Interviewer: What is the target?

Designer: An EfeO-type cupredoxin-like domain-containing protein from Actinomycetes, possibly just one domain of it. The binder is an antibody Fv.

Interviewer: Here are the sequences, numbered sequentially along each chain.

Target: MTISDFAFSVPESVPAGAEISVTNNDSIGHTVTADSGDAFDVNVAPGATVTFAAPEKPGTYAFHCKPHPNMTSSLVVK

Starting binder: VH: EVKLLESGGGLVKPGGSLKLSCTASGIILSEKLISWVRQIPEKRLEWVASINKHETTFYPDSVAGRFTISRDNVRNILYLQMSSLRSEDTALYYCARLLYPSYWGQGTLVTVSS VL: DIVMTQAAFSNPVTLGTSASISCRSTKSLLASNGKIILYWYLQKPGQSPQLLIYQGSGQSSGVPNRFSSSGSGTDFTLRISRVEAEDVGVYYCAQILELPITFGGGTKLEIK

Structure prediction before any mutation:
Amino acid sequence: MTISDFAFSVPESVPAGAEISVTNNDSIGHTVTADSGDAFDVNVAPGATVTFAAPEKPGTYAFHCKPHPNMTSSLVVK
Amino acid sequence: EVKLLESGGGLVKPGGSLKLSCTASGIILSEKLISWVRQIPEKRLEWVASINKHETTFYPDSVAGRFTISRDNVRNILYLQMSSLRSEDTALYYCARLLYPSYWGQGTLVTVSS
Amino acid sequence: DIVMTQAAFSNPVTLGTSASISCRSTKSLLASNGKIILYWYLQKPGQSPQLLIYQGSGQSSGVPNRFSSSGSGTDFTLRISRVEAEDVGVYYCAQILELPITFGGGTKLEIK
């Protein structure tokens, strides 16, 4: 997963429980925050790369950036 | 060579509406974060809108609900629809990519006056 | 909102000497990766702004090495070594760490 120009670029799908790498190419900090529940909430500093575990339950997980709530995407877990 | 050219500025009364255009060449607007920035006469720069490749839009509180940024991907044109204009909106309006690599147009003047 | 503050004028400088332009933010611009998320723009007379420095230290394409930026988390300096006549204009600092994006008021560089 990458973040550039206030946009998420997400793999088509990920395996349940897979380690997901997030690289933030922007000069602004972003988060990868699940819209509902506490499935994931990751802070990605400018230029940083961080990892988090995909949810263990298959499904489609809508997510957003907390400081930029219109910045949205979905994670498909299979 | 990247070129950005703004148009559509002019004189408008308070409460009025105006639509600005920015034509682009040498850059594909649908692949980049592109912004409108205004320059208040004499000094200040103020960010007023951005749009990303997914057409997600971003605004400061000063213009939220009054200004709408949009993009025509086929023609490679950026727009700023302005409504409920106030005298404080008087400025030179630039079409710009703020992030590196950065590009700015020459600006189009909007004057809001009774 | 992060407020960016600059003095409106620098002292006039002699060609070939160094100049410094100061900028201050109300919140730290230091990211966890150690980079200062600060941008510097130059607006030459009659021209649109142009990017000089991005992410605290990166030079925009075509910008001479005599432009450099330094600072702590809230206090920043743009240094111009060997000032040339073409460096005349207004220098803006900006933060792109948080929305809204905010600019300093600009500092005018003048030649003696």

Where is the site?

Designer: Mostly on target loops, around D5, F6, S27, I28, P46 and H68 to M71, plus some strand residues. All the structures are models, so every effect on binding is a prediction.

Interviewer: What about heavy-chain T56→F, in CDR-H2?

Designer: The threonine rests against target N70. The mutation is expected to hurt. No reliable pose emerges, so the reason is unclear, and the parent stays.

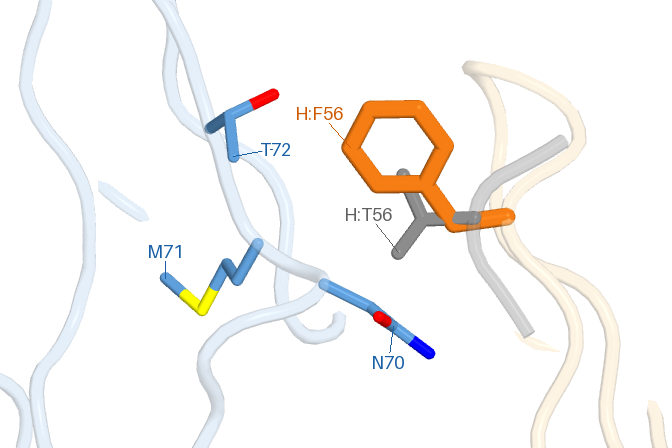
Heavy-chain T56→F near target N70, M71 and T72, with the old side chain gray, the new orange and the target blue. Dashes in these pictures mark polar contacts in a single prediction; the text follows the consensus of the predictions, so the two can differ.

Interviewer: And light-chain I37→A, in CDR-L1?

Designer: The isoleucine lies against target S27 and P46. Alanine is predicted to boost binding, and this becomes the parent. It only grazes S27. Light-chain N33 and Y39 lose hydrogen bonds, but the light-chain I96 backbone gains one to S27. Less bulk may let the loops settle differently.

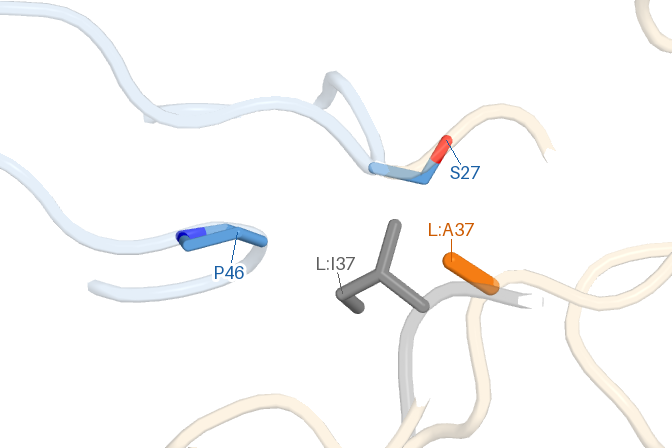
Light-chain I37→A near target S27 and P46.

Interviewer: What does light-chain I96→L do in CDR-L3?

Designer: I96 supplies that backbone bond to S27. Leucine scores far below the parent and yields no trustworthy pose. The two residues are isomers, so side-chain shape may matter here.

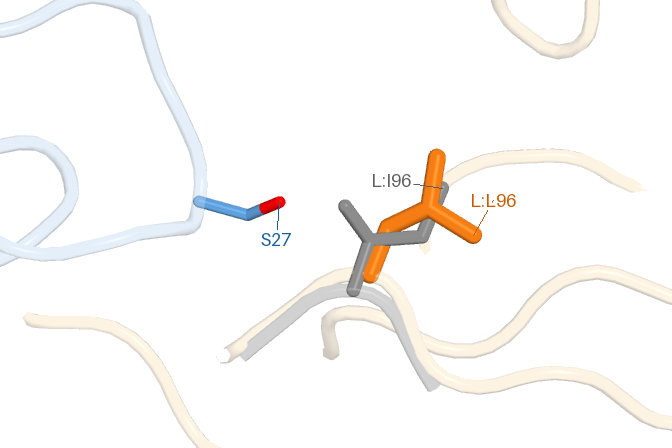
Light-chain I96→L near target S27.

Interviewer: How about heavy-chain L33→Y, in CDR-H1?

Designer: The leucine sits against target D5 and F6, its backbone hydrogen-bonding to D5. Tyrosine is predicted to be very harmful. The complex cannot be placed with confidence; perhaps the ring is too large for this spot.

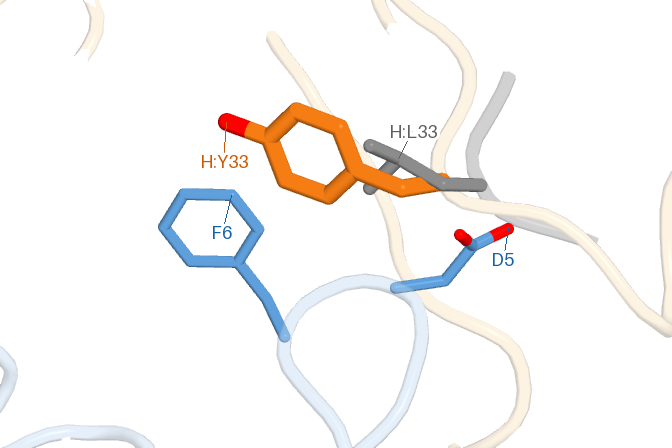
Heavy-chain L33→Y near target D5 and F6.

Interviewer: And light-chain E98→R, in CDR-L3?

Designer: The glutamate just brushes target I28. Reversing its charge is predicted to diminish binding. Arginine brushes I28 too, so the contacts don't explain it.

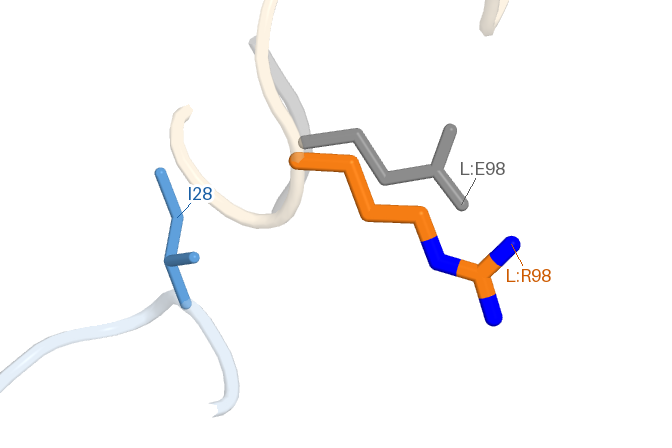
Light-chain E98→R near target I28.

Interviewer: How does heavy-chain T56→F fare in the parent carrying light-chain A37?

Designer: The threonine still meets target N70, and the mutation is again expected to hurt. This time the ring lies against target M71 and T72, while heavy-chain F58 loses M71. It may simply take over its neighbor's contact.

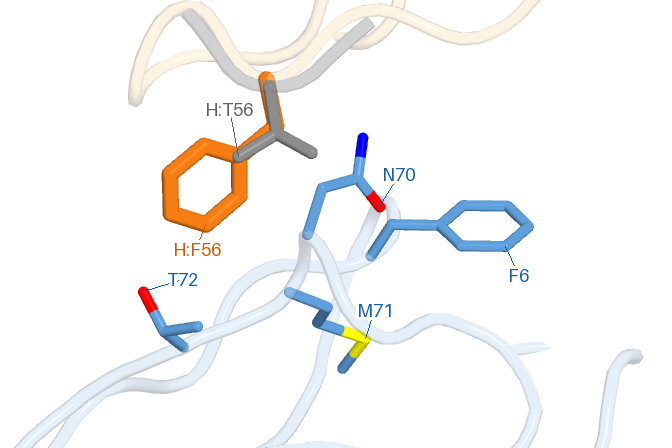
Heavy-chain T56→F near target F6, N70, M71 and T72.

Interviewer: What about light-chain A31→E/S57→N?

Designer: A31, in CDR-L1, touches target P46; S57, in CDR-L2, has no lasting contact. The pair is predicted to be helpful and becomes the parent. E31 keeps P46 and hydrogen-bonds to the target G29 backbone, light-chain S32 gains a bond to target N43, and light-chain I96 loses its bond to S27. N57 remains out of contact. The new polar contacts plausibly help, but neither mutation can be credited alone.

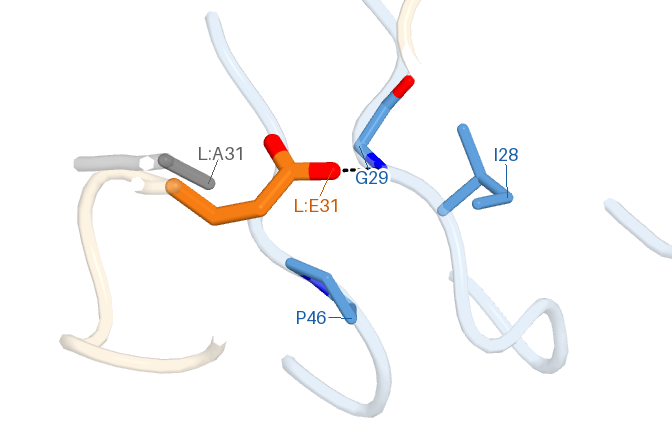
Light-chain A31→E near target I28, G29 and P46, with the old binder laid onto the new pose.

Interviewer: And light-chain A37→I, restoring the original residue?

Designer: The alanine now skims target I28. The reversal scores far below the parent. Isoleucine presses against I28, and light-chain N33 loses a hydrogen bond to the target P46 backbone that it had regained. Alanine leads in both backgrounds, suggesting that bulk here disturbs the fit.

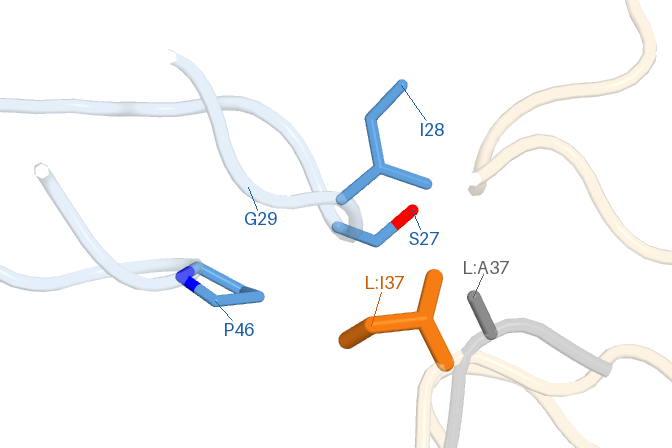
Light-chain A37→I near target S27, I28, G29 and P46.

Interviewer: What happens with heavy-chain N52→G/light-chain Y39→M?

Designer: N52, in CDR-H2, hydrogen-bonds to the target F6 backbone and touches A7. Y39, in CDR-L1, bonds to target S27 in this parent and touches I28. The pair is expected to hurt badly. Glycine only grazes target D5, methionine finds no stable partner, and heavy-chain K53 loses its bond to target S9. Removing polar anchors from both chains probably explains it, though their shares are unknown.

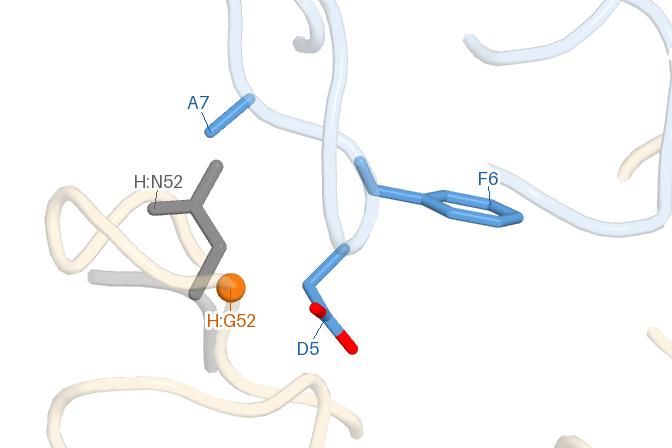
Heavy-chain N52→G near target D5, F6 and A7.

Interviewer: And light-chain E31→I/N33→D?

Designer: E31 bonds to the target G29 backbone and touches P46; N33 bonds to the P46 backbone and touches A45. The design scores below the parent. I31 lies against target S27 and P46, D33 falls out of contact, and light-chain S32 switches from target N43 to the P46 backbone. Neither replacement keeps its predecessor's hydrogen bond, which may be the cost.

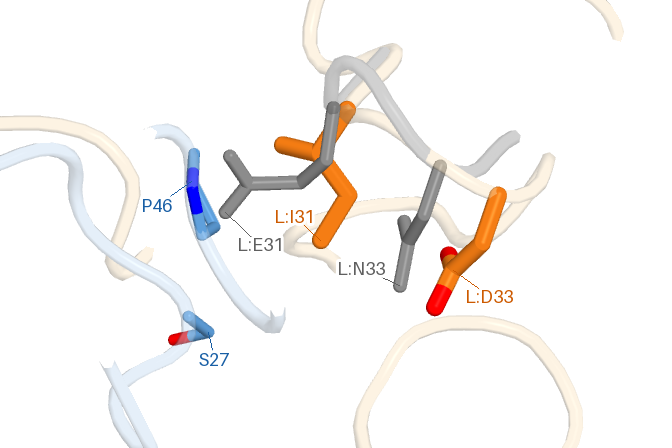
Light-chain E31→I/N33→D near target S27 and P46, with the old binder laid onto the new pose.

Interviewer: What about light-chain E98→D?

Designer: Here the glutamate leans on target P67. Aspartate is predicted to diminish binding sharply. Being shorter, it makes only glancing contact with P67 and H68. Reach may matter, but the longer arginine also falls short of its parent, so length alone is no explanation.

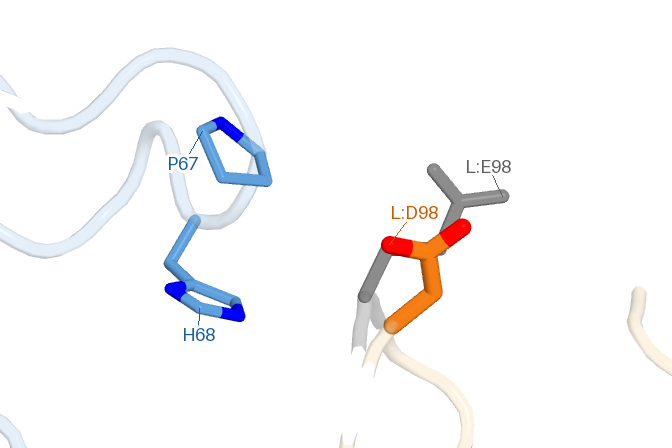
Light-chain E98→D near target P67 and H68.

Interviewer: And next door, light-chain L99→I?

Designer: The leucine rests against target H68. The swap is predicted to be harmful. Isoleucine keeps that contact and heavy-chain K32 gains one with target D5, so the contacts offer no clear reason.

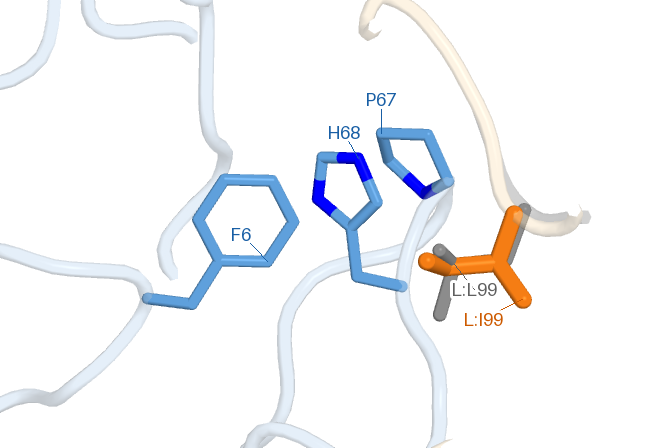
Light-chain L99→I near target F6, P67 and H68.

Interviewer: How does light-chain S32→D do?

Designer: The serine hydrogen-bonds to target N43. Aspartate is predicted to be harmless, with no gain, so the parent stays. It makes the same bond, suggesting that either small polar residue can serve.

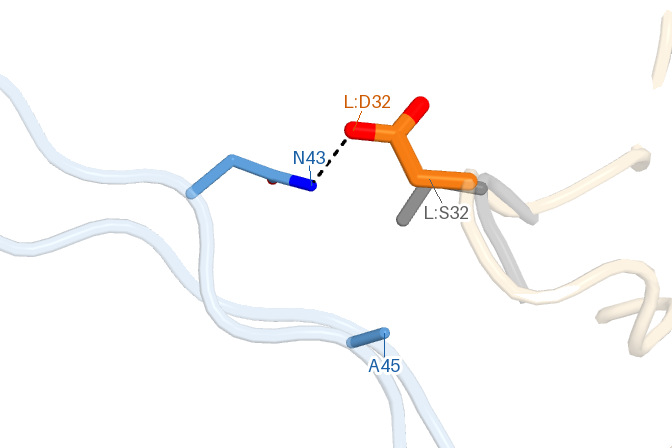
Light-chain S32→D near target N43 and A45.

Interviewer: What about light-chain L97→Y, in CDR-L3?

Designer: L97 hydrogen-bonds to target H68 through its own backbone. Tyrosine is expected to help and is carried forward. That bond remains, and the light-chain I96 backbone now bonds to H68 as well. The ring has no evident contact of its own, so it may work by positioning the loop.

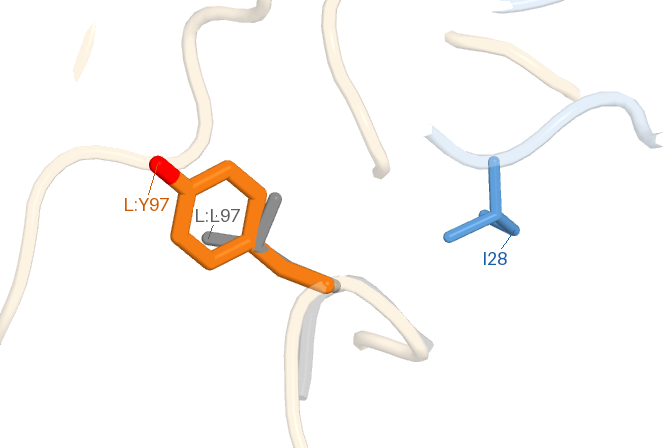
Light-chain L97→Y near target I28.

Interviewer: And heavy-chain T56→Q?

Designer: The threonine sits against target N70. Glutamine scores above the parent and takes its place. It hydrogen-bonds to both the backbone and side chain of target T72. Its amide probably suits this strand, reaching farther than threonine and forming bonds that phenylalanine cannot.

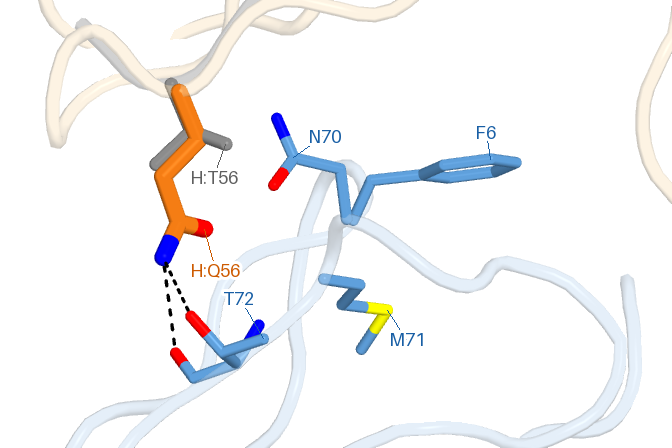
Heavy-chain T56→Q near target F6, N70, M71 and T72.

Interviewer: What does light-chain I96→M/Y97→H do?

Designer: I96 touches target F6 and I28, and both residues bond to H68 through their backbones. The design scores about level with the parent, which stays. The H68 bonds survive and M96 keeps I28, though it and heavy-chain F58 lose F6. The preserved backbone bonds may explain the tolerance, or the mutations may offset each other.

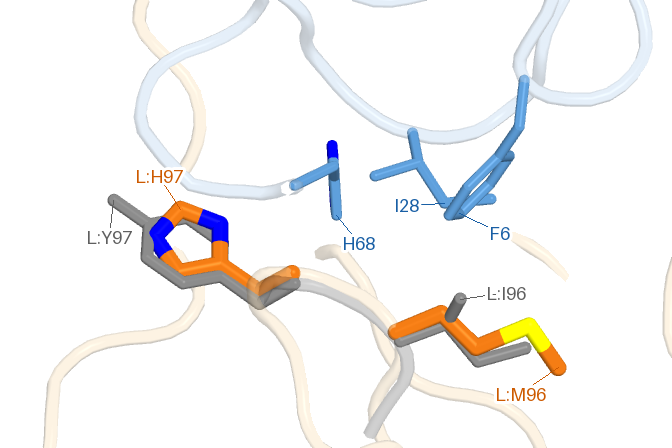
Light-chain I96→M/Y97→H near target F6, I28 and H68.

Interviewer: And heavy-chain K32→R, in CDR-H1?

Designer: The lysine hardly reaches target D5. Arginine is predicted to leave binding about unchanged and is not kept. It forms a salt bridge with D5, but heavy-chain R97 already pairs with that aspartate, so another partner may add little.

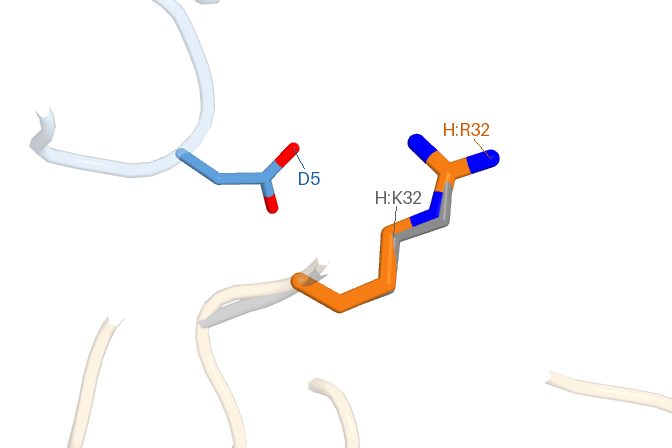
Heavy-chain K32→R near target D5.

Interviewer: Which design is best overall?

Designer: The one with heavy-chain T56→Q and light-chain A31→E/I37→A/S57→N/L97→Y. It scores far above the start, and its modelled interface is confident.

Its sequence: VH: EVKLLESGGGLVKPGGSLKLSCTASGIILSEKLISWVRQIPEKRLEWVASINKHEQTFYPDSVAGRFTISRDNVRNILYLQMSSLRSEDTALYYCARLLYPSYWGQGTLVTVSS VL: DIVMTQAAFSNPVTLGTSASISCRSTKSLLESNGKIALYWYLQKPGQSPQLLIYQGNGQSSGVPNRFSSSGSGTDFTLRISRVEAEDVGVYYCAQIYELPITFGGGTKLEIK

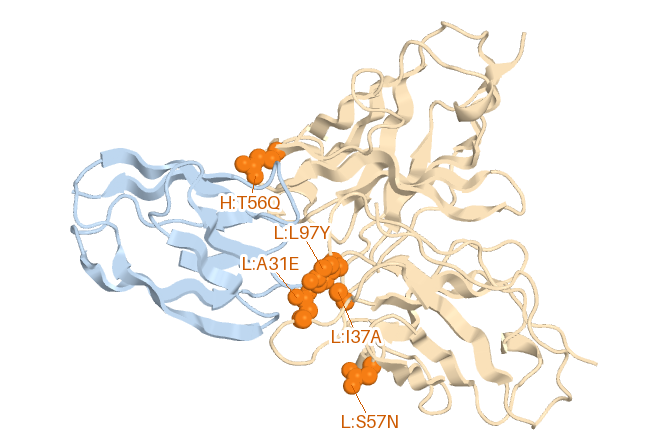
The whole final complex, with the target pale blue, the binder pale orange and side chains that differ from the start as orange spheres.

Interviewer: So what does this target want from a binder?

Designer: On the heavy chain, the predictions favor leucine at 33 against target D5 and F6, and glutamine at 56 to bond with T72. The best model also keeps R97 paired with D5, polar residues at 52 to 54 along target F6 to S9, and aromatic F58 against F6, N70 and M71.

On the light chain, they favor a small residue at 37 and hydrogen-bonding side chains around it: E31 for target G29, serine or aspartate at 32 for N43, N33 for P46 and Y39 for S27. Of those, only position 32 is varied alone. In CDR-L3, they favor I96 and Y97 with their backbones bonded to target H68, then E98 and L99 against the P67 to P69 stretch.

They argue against tyrosine at heavy-chain 33, phenylalanine at heavy-chain 56, isoleucine at light-chain 37 and arginine at light-chain 98. Even conservative swaps in CDR-L3, light-chain I96→L, E98→D and L99→I, are expected to hurt.